Reading an antibody interface on ComFB

An aspartate sits in a loop between two helices of our target, with a proline on one side and a glutamate on the other. Several polar groups of the starting antibody converge on it, which makes it the landmark of this site. The target is the late competence development protein ComFB from Thiorhodococcus, possibly a single domain of it, and the binder is an antibody Fv. All structures and binding effects discussed here are computed, and none has been measured.

The target sequence: MPSNIGNYYERLVMECIREAIETDKAPDEAAYIEDLACVALNNLPPRYIRHSIDLASHLSDEEQDRMQRQVNEAVEKARMTIQRRSEDRDQNLD

The starting heavy and light chains: VH: QVQLVQSGAEVKKPGASVKVSCKASGYTFTEYYMTWVRQAPGQGLEWMGWIDPEDGETNYAQRLQGRVTMTTDTSTSTAYMELRSLRSDDTAVYYCARSRPRSYKYSNIRLGPWGQGTLVTVSS VL: DIQMTQSPSSLSASVGDRVTITCRASQSIDSRLNWYQQKPGKAPKLLISAAFFLFSGVPSRFSGSGSGTDFTLTISSLQPDDFATYYCQQGYNYPLTFGQGTKLEIK

Predicted complex (target, then binder):
Amino acid sequence: MPSNIGNYYERLVMECIREAIETDKAPDEAAYIEDLACVALNNLPPRYIRHSIDLASHLSDEEQDRMQRQVNEAVEKARMTIQRRSEDRDQNLD
Amino acid sequence: QVQLVQSGAEVKKPGASVKVSCKASGYTFTEYYMTWVRQAPGQGLEWMGWIDPEDGETNYAQRLQGRVTMTTDTSTSTAYMELRSLRSDDTAVYYCARSRPRSYKYSNIRLGPWGQGTLVTVSS
Amino acid sequence: DIQMTQSPSSLSASVGDRVTITCRASQSIDSRLNWYQQKPGKAPKLLISAAFFLFSGVPSRFSGSGSGTDFTLTISSLQPDDFATYYCQQGYNYPLTFGQGTKLEIK
């Protein structure tokens, strides 16, 4: 894998998750953090770039705000999805 | 924002007791455990125990059991650690640290923010 | 009790070097491993929680990895501010236990 390729949304998602973990709005648990990131990223369009490219400098202020809003919404949806999965598992337990 | 401010340095003789205070601000005091950690000069970090300010429940390191008491005063958002029957090997910097939130009992236990530390010197 | 073994106990390095510190637990702790930085006369500062999760205000040159029993802290390009003592701590069970520390010194 070329080391200079990445999904731009990964940075934004991880920043959002960091806020939740640091303020204890979510549990500090590796499996939860990974699940949250995966669910959130799977609800965002792919935005792969080379790391040498500053995507932010090519976006309008309006596009940057929209991307941040998309990320915030995706992370919140991911929290609800993971919570529902736990509740559904509990209903199916013997 | 979140701050833990500890009482000043103390010098004690063997057999005495010491009580270190840790005043918290910038968060809801009863939503987090308070943990005490000490560090002897030139040595590593040793967990001493925790207290839950909501109900007063405590958990102490086995080697300190019987000598340590942790308490809180929720009206002043202050935690206390008292160590009795002091010995020279109790000379250390004593830290308070905010630890696990009560809401996530079964998750990774991290420590922080920390108080600035209180040097307790036990000399004969 | 879970013993934490850090390696190395001390390390000399130059600005710009890549530095790796390892931590081994005596039993699986899943990914419940925290890393702290401590400078002389100061309280420890949390850098990484849950093996890999970088806390805000911590430079991106710090990274963590591992699960189970073996964990690594990496500084990709050492800076003058990074010379300190580093501790790992398992957050799995009480009593909480720390590695013995790794003192990172300027060469």
């Amino acid at each position: 894998m070329p080391s200079n390729i990445g999904n731009y949304y990964e940075r934004l998602v991880m920043e959002c998750i960091r806020e939740a973990i640091e303020t204890d709005k979510a549990p500090d648990e590796a499996a939860y953090i990974e699940d949250l990131a995966c669910v959130a990223l799977n609800n965002l369009p792919p935005r792969y770039i080379r790391h040498s490219i500053d995507l932010a400098s090519h976006l309008s202020d309006e596009e940057q705000d929209r991307m941040q809003r998309q990320v915030n919404e995706a992370v919140e949806k991911a929290r609800m999805t993971i919570q529902r999965r736990s509740e559904d598992r509990d209903q199916n337990l013997d | 924002q979140v701050q833990l401010v500890q009482s000043g340095a103390e010098v004690k003789k063997p057999g005495a007791s010491v009580k270190v205070s840790c005043k918290a601000s910038g968060y809801t005091f009863t939503e987090y455990y308070m943990t005490w950690v000490r560090q002897a000069p030139g040595q590593g970090l040793e967990w001493m125990g925790w207290i839950d300010p909501e109900d007063g429940e405590t958990n102490y390191a086995q080697r300190l059991q019987g000598r340590v008491t942790m308490t809180t005063d929720t009206s002043t958002s202050t935690a206390y650690m008292e160590l009795r029957s002091l010995r020279s090997d109790d000379t250390a910097v004593y830290y308070c640290a905010r630890s696990r939130p009560r809401s996530y009992k079964y998750s990774n236990i991290r420590l922080g923010p920390w108080g600035q530390g209180t040097l307790v010197t036990v000399s004969s | 009790d879970i013993q934490m073994t850090q390696s190395p106990s001390s390390l000399s390095a130059s600005v710009g070097d890549r530095v790796t510190i390892t931590c081994r637990a005596s039993q699986s702790i899943d990914s419940r491993l925290n890393w702290y930085q401590q400078k002389p006369g100061k309280a420890p500062k949390l850098l990484i929680s849950a093996a890999f999760f970088l806390f805000s205000g911590v430079p991106s040159r710090f990274s963590g990895s591992g699960s189970g029993t073996d964990f690594t802290l990496t500084i990709s390009s050492l800076q003058p501010d990074d010379f300190a003592t580093y501790y790992c701590q398992q957050g799995y069970n009480y009593p909480l236990t720390f590695g013995q520390g790794t003192k990172l010194e300027i060469k």

Numbering runs sequentially along each chain, with no antibody scheme. Binder residues are labelled heavy or light, and all others belong to the target. Our landmark is Asp28, in an acidic loop running from Asp24 to Glu29. The helix before it offers Met14, Arg18, Ile21 and Glu22, and the helix after it Ala30, Ile33 and Glu34. Heavy CDR-H3 lies along the loop, while light CDR-L2 meets the helices. Each step makes one substitution in the baseline, the best design so far.

We begin with light S49D, and predicted binding falls sharply. Light Ser49, a framework residue, hydrogen bonds to Asp28. The variant has no reliable modelled pose, so we cannot read its contacts. The likely trouble is that aspartate replaces a hydrogen bond donor with a negative charge facing another negative charge.

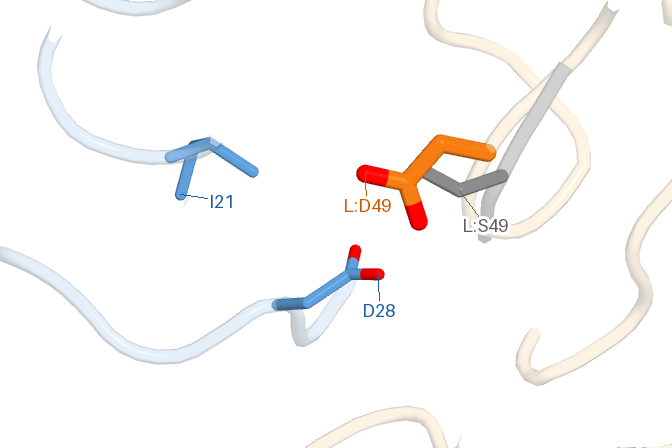
Light S49D, overlaid on the earlier pose near target Ile21 and Asp28, with the old side chain gray, the new one orange and target residues blue. Throughout, dashed lines are the polar contacts of just the one model drawn; a bond that most other predictions lack is treated as absent in the text.

After heavy Y104K, predicted binding is on par with the baseline. Heavy Tyr104 in CDR-H3 rests against Asp24, Ala26 and Pro27 and hydrogen bonds to the backbone of Lys25 and Ala26. Lysine makes no lasting contact, and heavy Asn108 loses its backbone pairing with Asp28. However, heavy Tyr106 now lies against Asp24 and Ala26 and bonds to the Asp24 backbone, so one tyrosine seems to cover for the other. We keep the baseline.

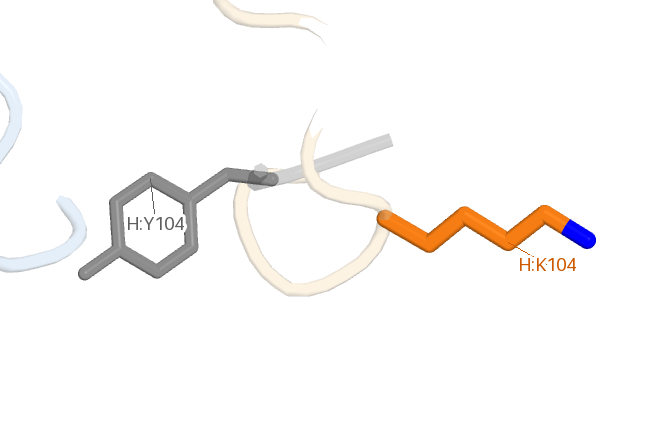
Heavy Y104K, with the old binder overlaid on the new pose and no target residue close enough to draw.

Light R32M versus the baseline gives a large predicted advantage to the baseline. Light Arg32 in CDR-L1 forms a salt bridge with Glu29. Methionine is also long and flexible, but it is uncharged, and the variant cannot be placed on the target with confidence. The charge is probably what matters here.

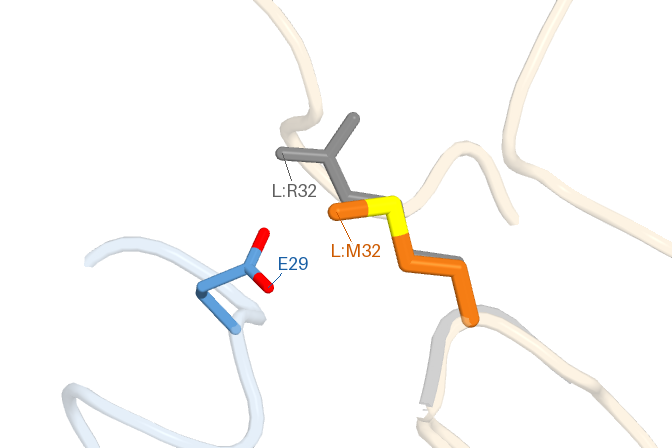
Light R32M, overlaid on the earlier pose beside target Glu29.

With heavy R98W, predicted binding goes down. Heavy Arg98, at the base of CDR-H3, only grazes Asp24. Tryptophan makes fuller contact with it, while heavy Tyr104 loses its bond to the Lys25 backbone. A ring against a carboxylate may be poor payment for a nearby positive charge and a hydrogen bond.

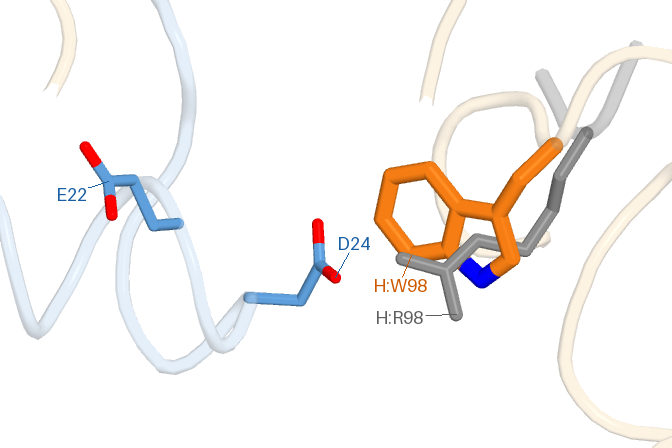
Heavy R98W, with target Glu22 and Asp24.

Binding after light A50R is predicted to be far weaker than the baseline's. Light Ala50 in CDR-L2 sets its methyl group against Ala30, and with arginine no dependable pose emerges. A positive charge may look attractive near an acidic loop, but two alanines in contact probably leave no room for so long a side chain.

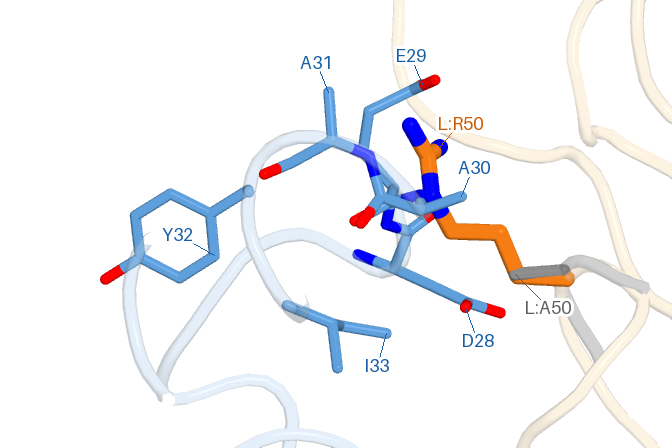
Light A50R, overlaid on the earlier pose near target residues Asp28 to Ile33.

In the comparison of heavy Y106N with the baseline, the predicted advantage goes to the variant. Heavy Tyr106 in CDR-H3 just brushes Glu29, and asparagine does the same, so the contacts do not explain the gain. We carry heavy Asn106 forward in the new baseline.

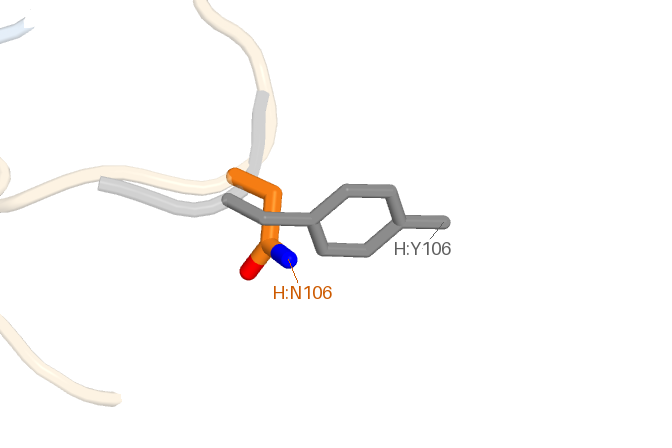
Heavy Y106N, with no target residue close enough to draw.

What heavy R110W does to predicted binding is lower it steeply. Heavy Arg110 in CDR-H3 forms salt bridges with both Asp24 and Asp28, lies against Asp28 and hydrogen bonds to the Ile21 backbone. A guanidinium group can serve several acceptors at once, whereas tryptophan has one side-chain donor and no charge. The variant's pose is uncertain, plausibly because this network cannot form.

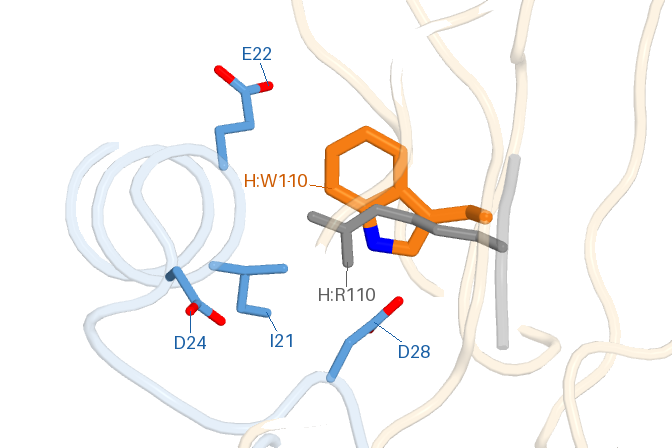
Heavy R110W, with target Ile21, Glu22, Asp24 and Asp28.

Following heavy P101V, modelled binding is much worse than that of the baseline. Heavy Pro101 in CDR-H3 sits against Asp24, but valine keeps no stable contact. Heavy Tyr32 loses its hydrogen bond to Asp24, and heavy Tyr104 loses both its contact with Asp24 and its bond to Lys25. New contacts, including a salt bridge from heavy Arg100 to Asp24, do not compensate. Proline restricts the backbone, so it may be holding CDR-H3 in shape.

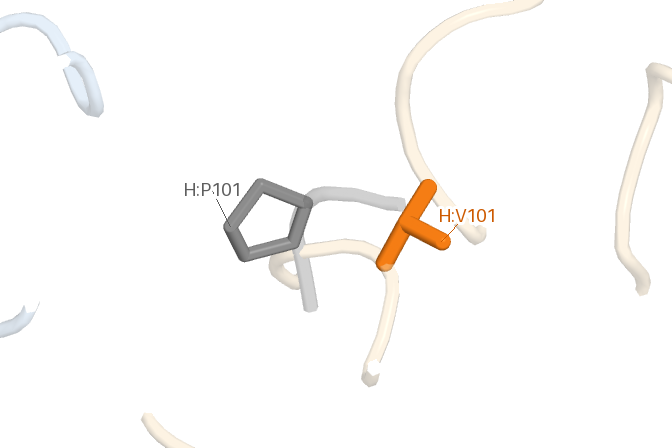
Heavy P101V, with the old binder overlaid on the new pose and no target residue close enough to draw.

Set heavy K105P against the baseline, and the prediction favors the variant. Neither residue at this CDR-H3 position stays in touch with the target. Nearby, heavy Ser103 gains a hydrogen bond to the Asp24 backbone, while heavy Tyr104 loses its bond to Ala26 and heavy Arg110 lies less closely against Asp28. This mixed exchange hardly explains the gain, though proline may steady the loop. Heavy Pro105 joins the baseline.

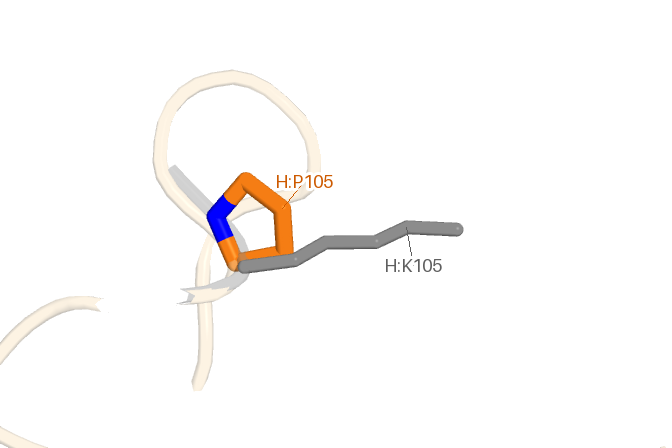
Heavy K105P, with no target residue close enough to draw.

With light L54T, predicted binding stays about where it is. Light Leu54 in CDR-L2 hydrogen bonds to Arg18 through its own backbone, and threonine does likewise. A main-chain contact can survive a change of side chain, which probably accounts for the tie. Leucine stays.

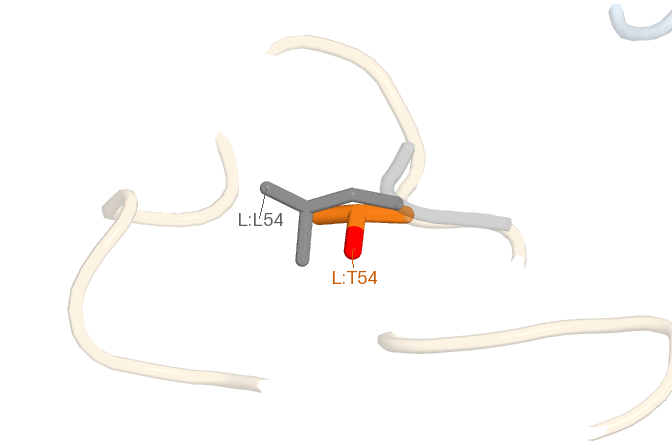
Light L54T, with no target residue close enough to draw.

Predicted binding after light A50G is weaker than the baseline's. Glycine gives up the contact with Ala30 and only skims Asp28, and light Phe52 comes away from Ala30 and Ile33. Heavy Tyr104 regains its bond to Ala26, but heavy Ser103 loses its bond to Asp24. Taken with the arginine result, this suggests a snug space that a methyl group fills well.

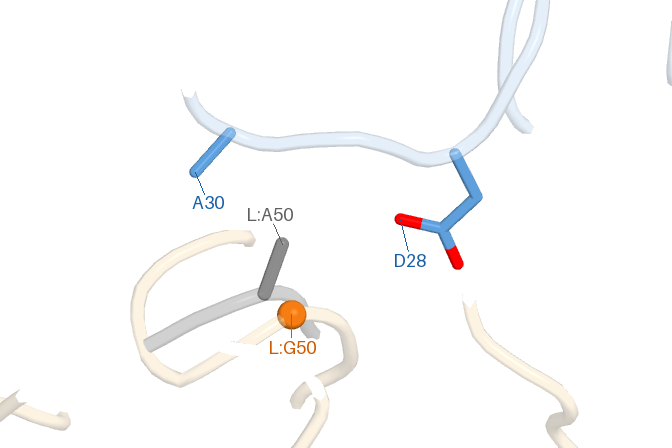
Light A50G, with target Asp28 and Ala30.

Between heavy S107G and the baseline, the computed advantage lies with the baseline. Heavy Ser107 in CDR-H3 lightly touches Pro27, Asp28 and Glu29. Glycine keeps only the last two of these faint contacts, and the bond from heavy Ser103 to Asp24 disappears. Added flexibility right beside heavy Asn108, which grips Asp28, may be the real cost.

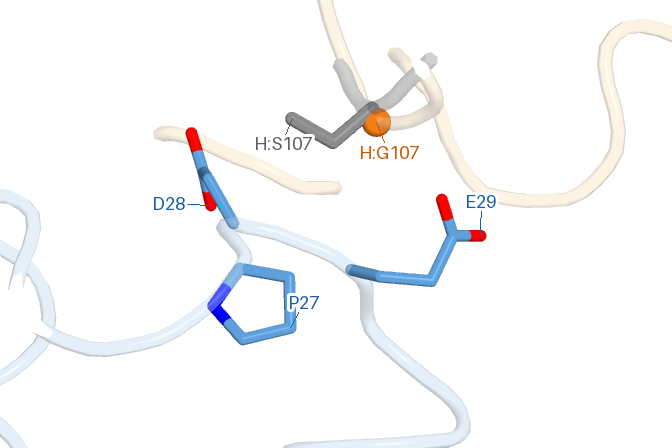
Heavy S107G, with target Pro27, Asp28 and Glu29.

The effect of light F53L is that predicted binding goes up. Light Phe53 in CDR-L2 spreads across Met14, Ile17, Arg18, Ile21 and Ile33, whereas leucine meets only Arg18 and Ile21. Heavy Ser107 settles against Asp28, and heavy Ser103 loses its bond to Asp24. Perhaps the smaller hydrophobic side chain lets the binder seat more comfortably, since breadth of contact is not the same as fit. Light Leu53 is carried forward.

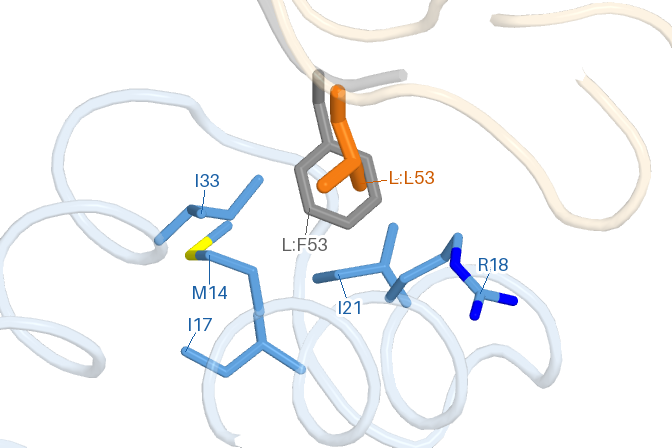
Light F53L, with target Met14, Ile17, Arg18, Ile21 and Ile33.

After heavy P101R, binding is predicted to be far below that of the baseline. Arginine keeps the contact with Asp24 and adds a hydrogen bond to its backbone, and heavy Tyr104 gains bonds to the backbone of Asp24 and Ala26. The one loss is between light Phe52 and Ala30, so contacts explain little of the drop. Valine and arginine both fare badly, which again points to proline's backbone constraint.

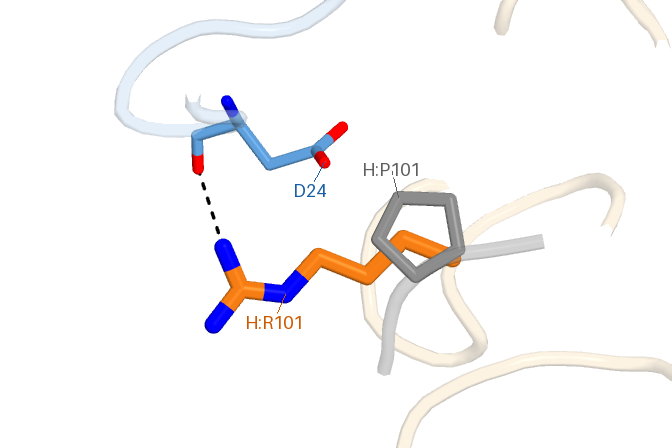
Heavy P101R, with target Asp24.

Light F55N versus the baseline comes out, in prediction, to the baseline's advantage. Light Phe55 in CDR-L2 lies against Glu22, while asparagine scarcely reaches Arg18 or Glu22. Heavy Pro101 leaves Asp24, heavy Ser107 leaves Asp28, and heavy Arg110 loses its bond to Ile21, although it moves against Asp28 and heavy Asn108 gains a backbone bond to Glu29. The ring seems to support the neighboring heavy chain contacts as well as making its own.

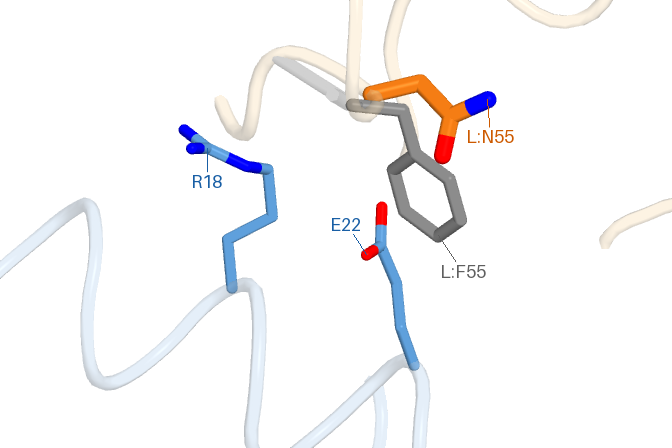
Light F55N, with target Arg18 and Glu22.

The best design overall carries heavy Y106N, heavy K105P and light F53L. It is predicted to bind far better than the start, and its interface is modelled with confidence.

Its sequence: VH: QVQLVQSGAEVKKPGASVKVSCKASGYTFTEYYMTWVRQAPGQGLEWMGWIDPEDGETNYAQRLQGRVTMTTDTSTSTAYMELRSLRSDDTAVYYCARSRPRSYPNSNIRLGPWGQGTLVTVSS VL: DIQMTQSPSSLSASVGDRVTITCRASQSIDSRLNWYQQKPGKAPKLLISAAFLLFSGVPSRFSGSGSGTDFTLTISSLQPDDFATYYCQQGYNYPLTFGQGTKLEIK

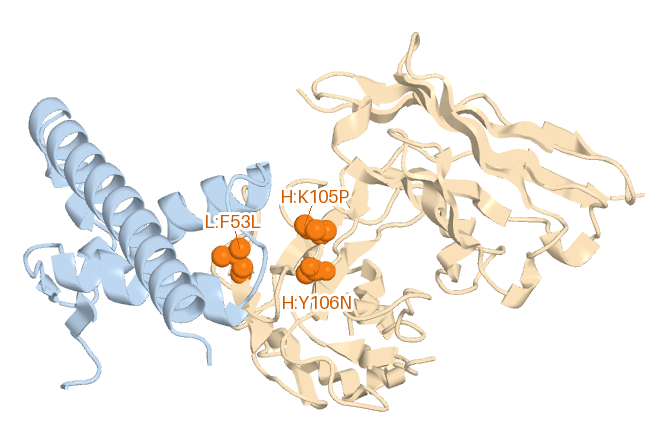
The final complex, with the target pale blue, the binder pale orange and the side chains that differ from the start as orange spheres.

What does this target want? At the acidic loop, the predictions favor positive charges and hydrogen bond donors in particular places. Heavy Arg110 spans Asp24 and Asp28, and light Arg32 pairs with Glu29. Light Ser49 and heavy Asn108 bond to Asp28, and heavy Tyr32 to Asp24. Behind them, the favored CDR-H3 has arginine at heavy 98, proline at heavy 101 and 105, asparagine at heavy 106 and serine at heavy 107. Heavy 104 and light 54 each tolerate the one alternative tried.

At the helices, the predictions favor hydrophobic side chains of fitting size: alanine at light 50 against Ala30, leucine at light 53 against Arg18 and Ile21, and phenylalanine at light 55 against Glu22. Light Phe52 and Ser56, both untested, complete this surface. The predictions disfavor an acid facing Asp28, loss of the salt-bridging arginines, crowding or emptying light 50, and replacing heavy Pro101, even when the replacement adds contacts.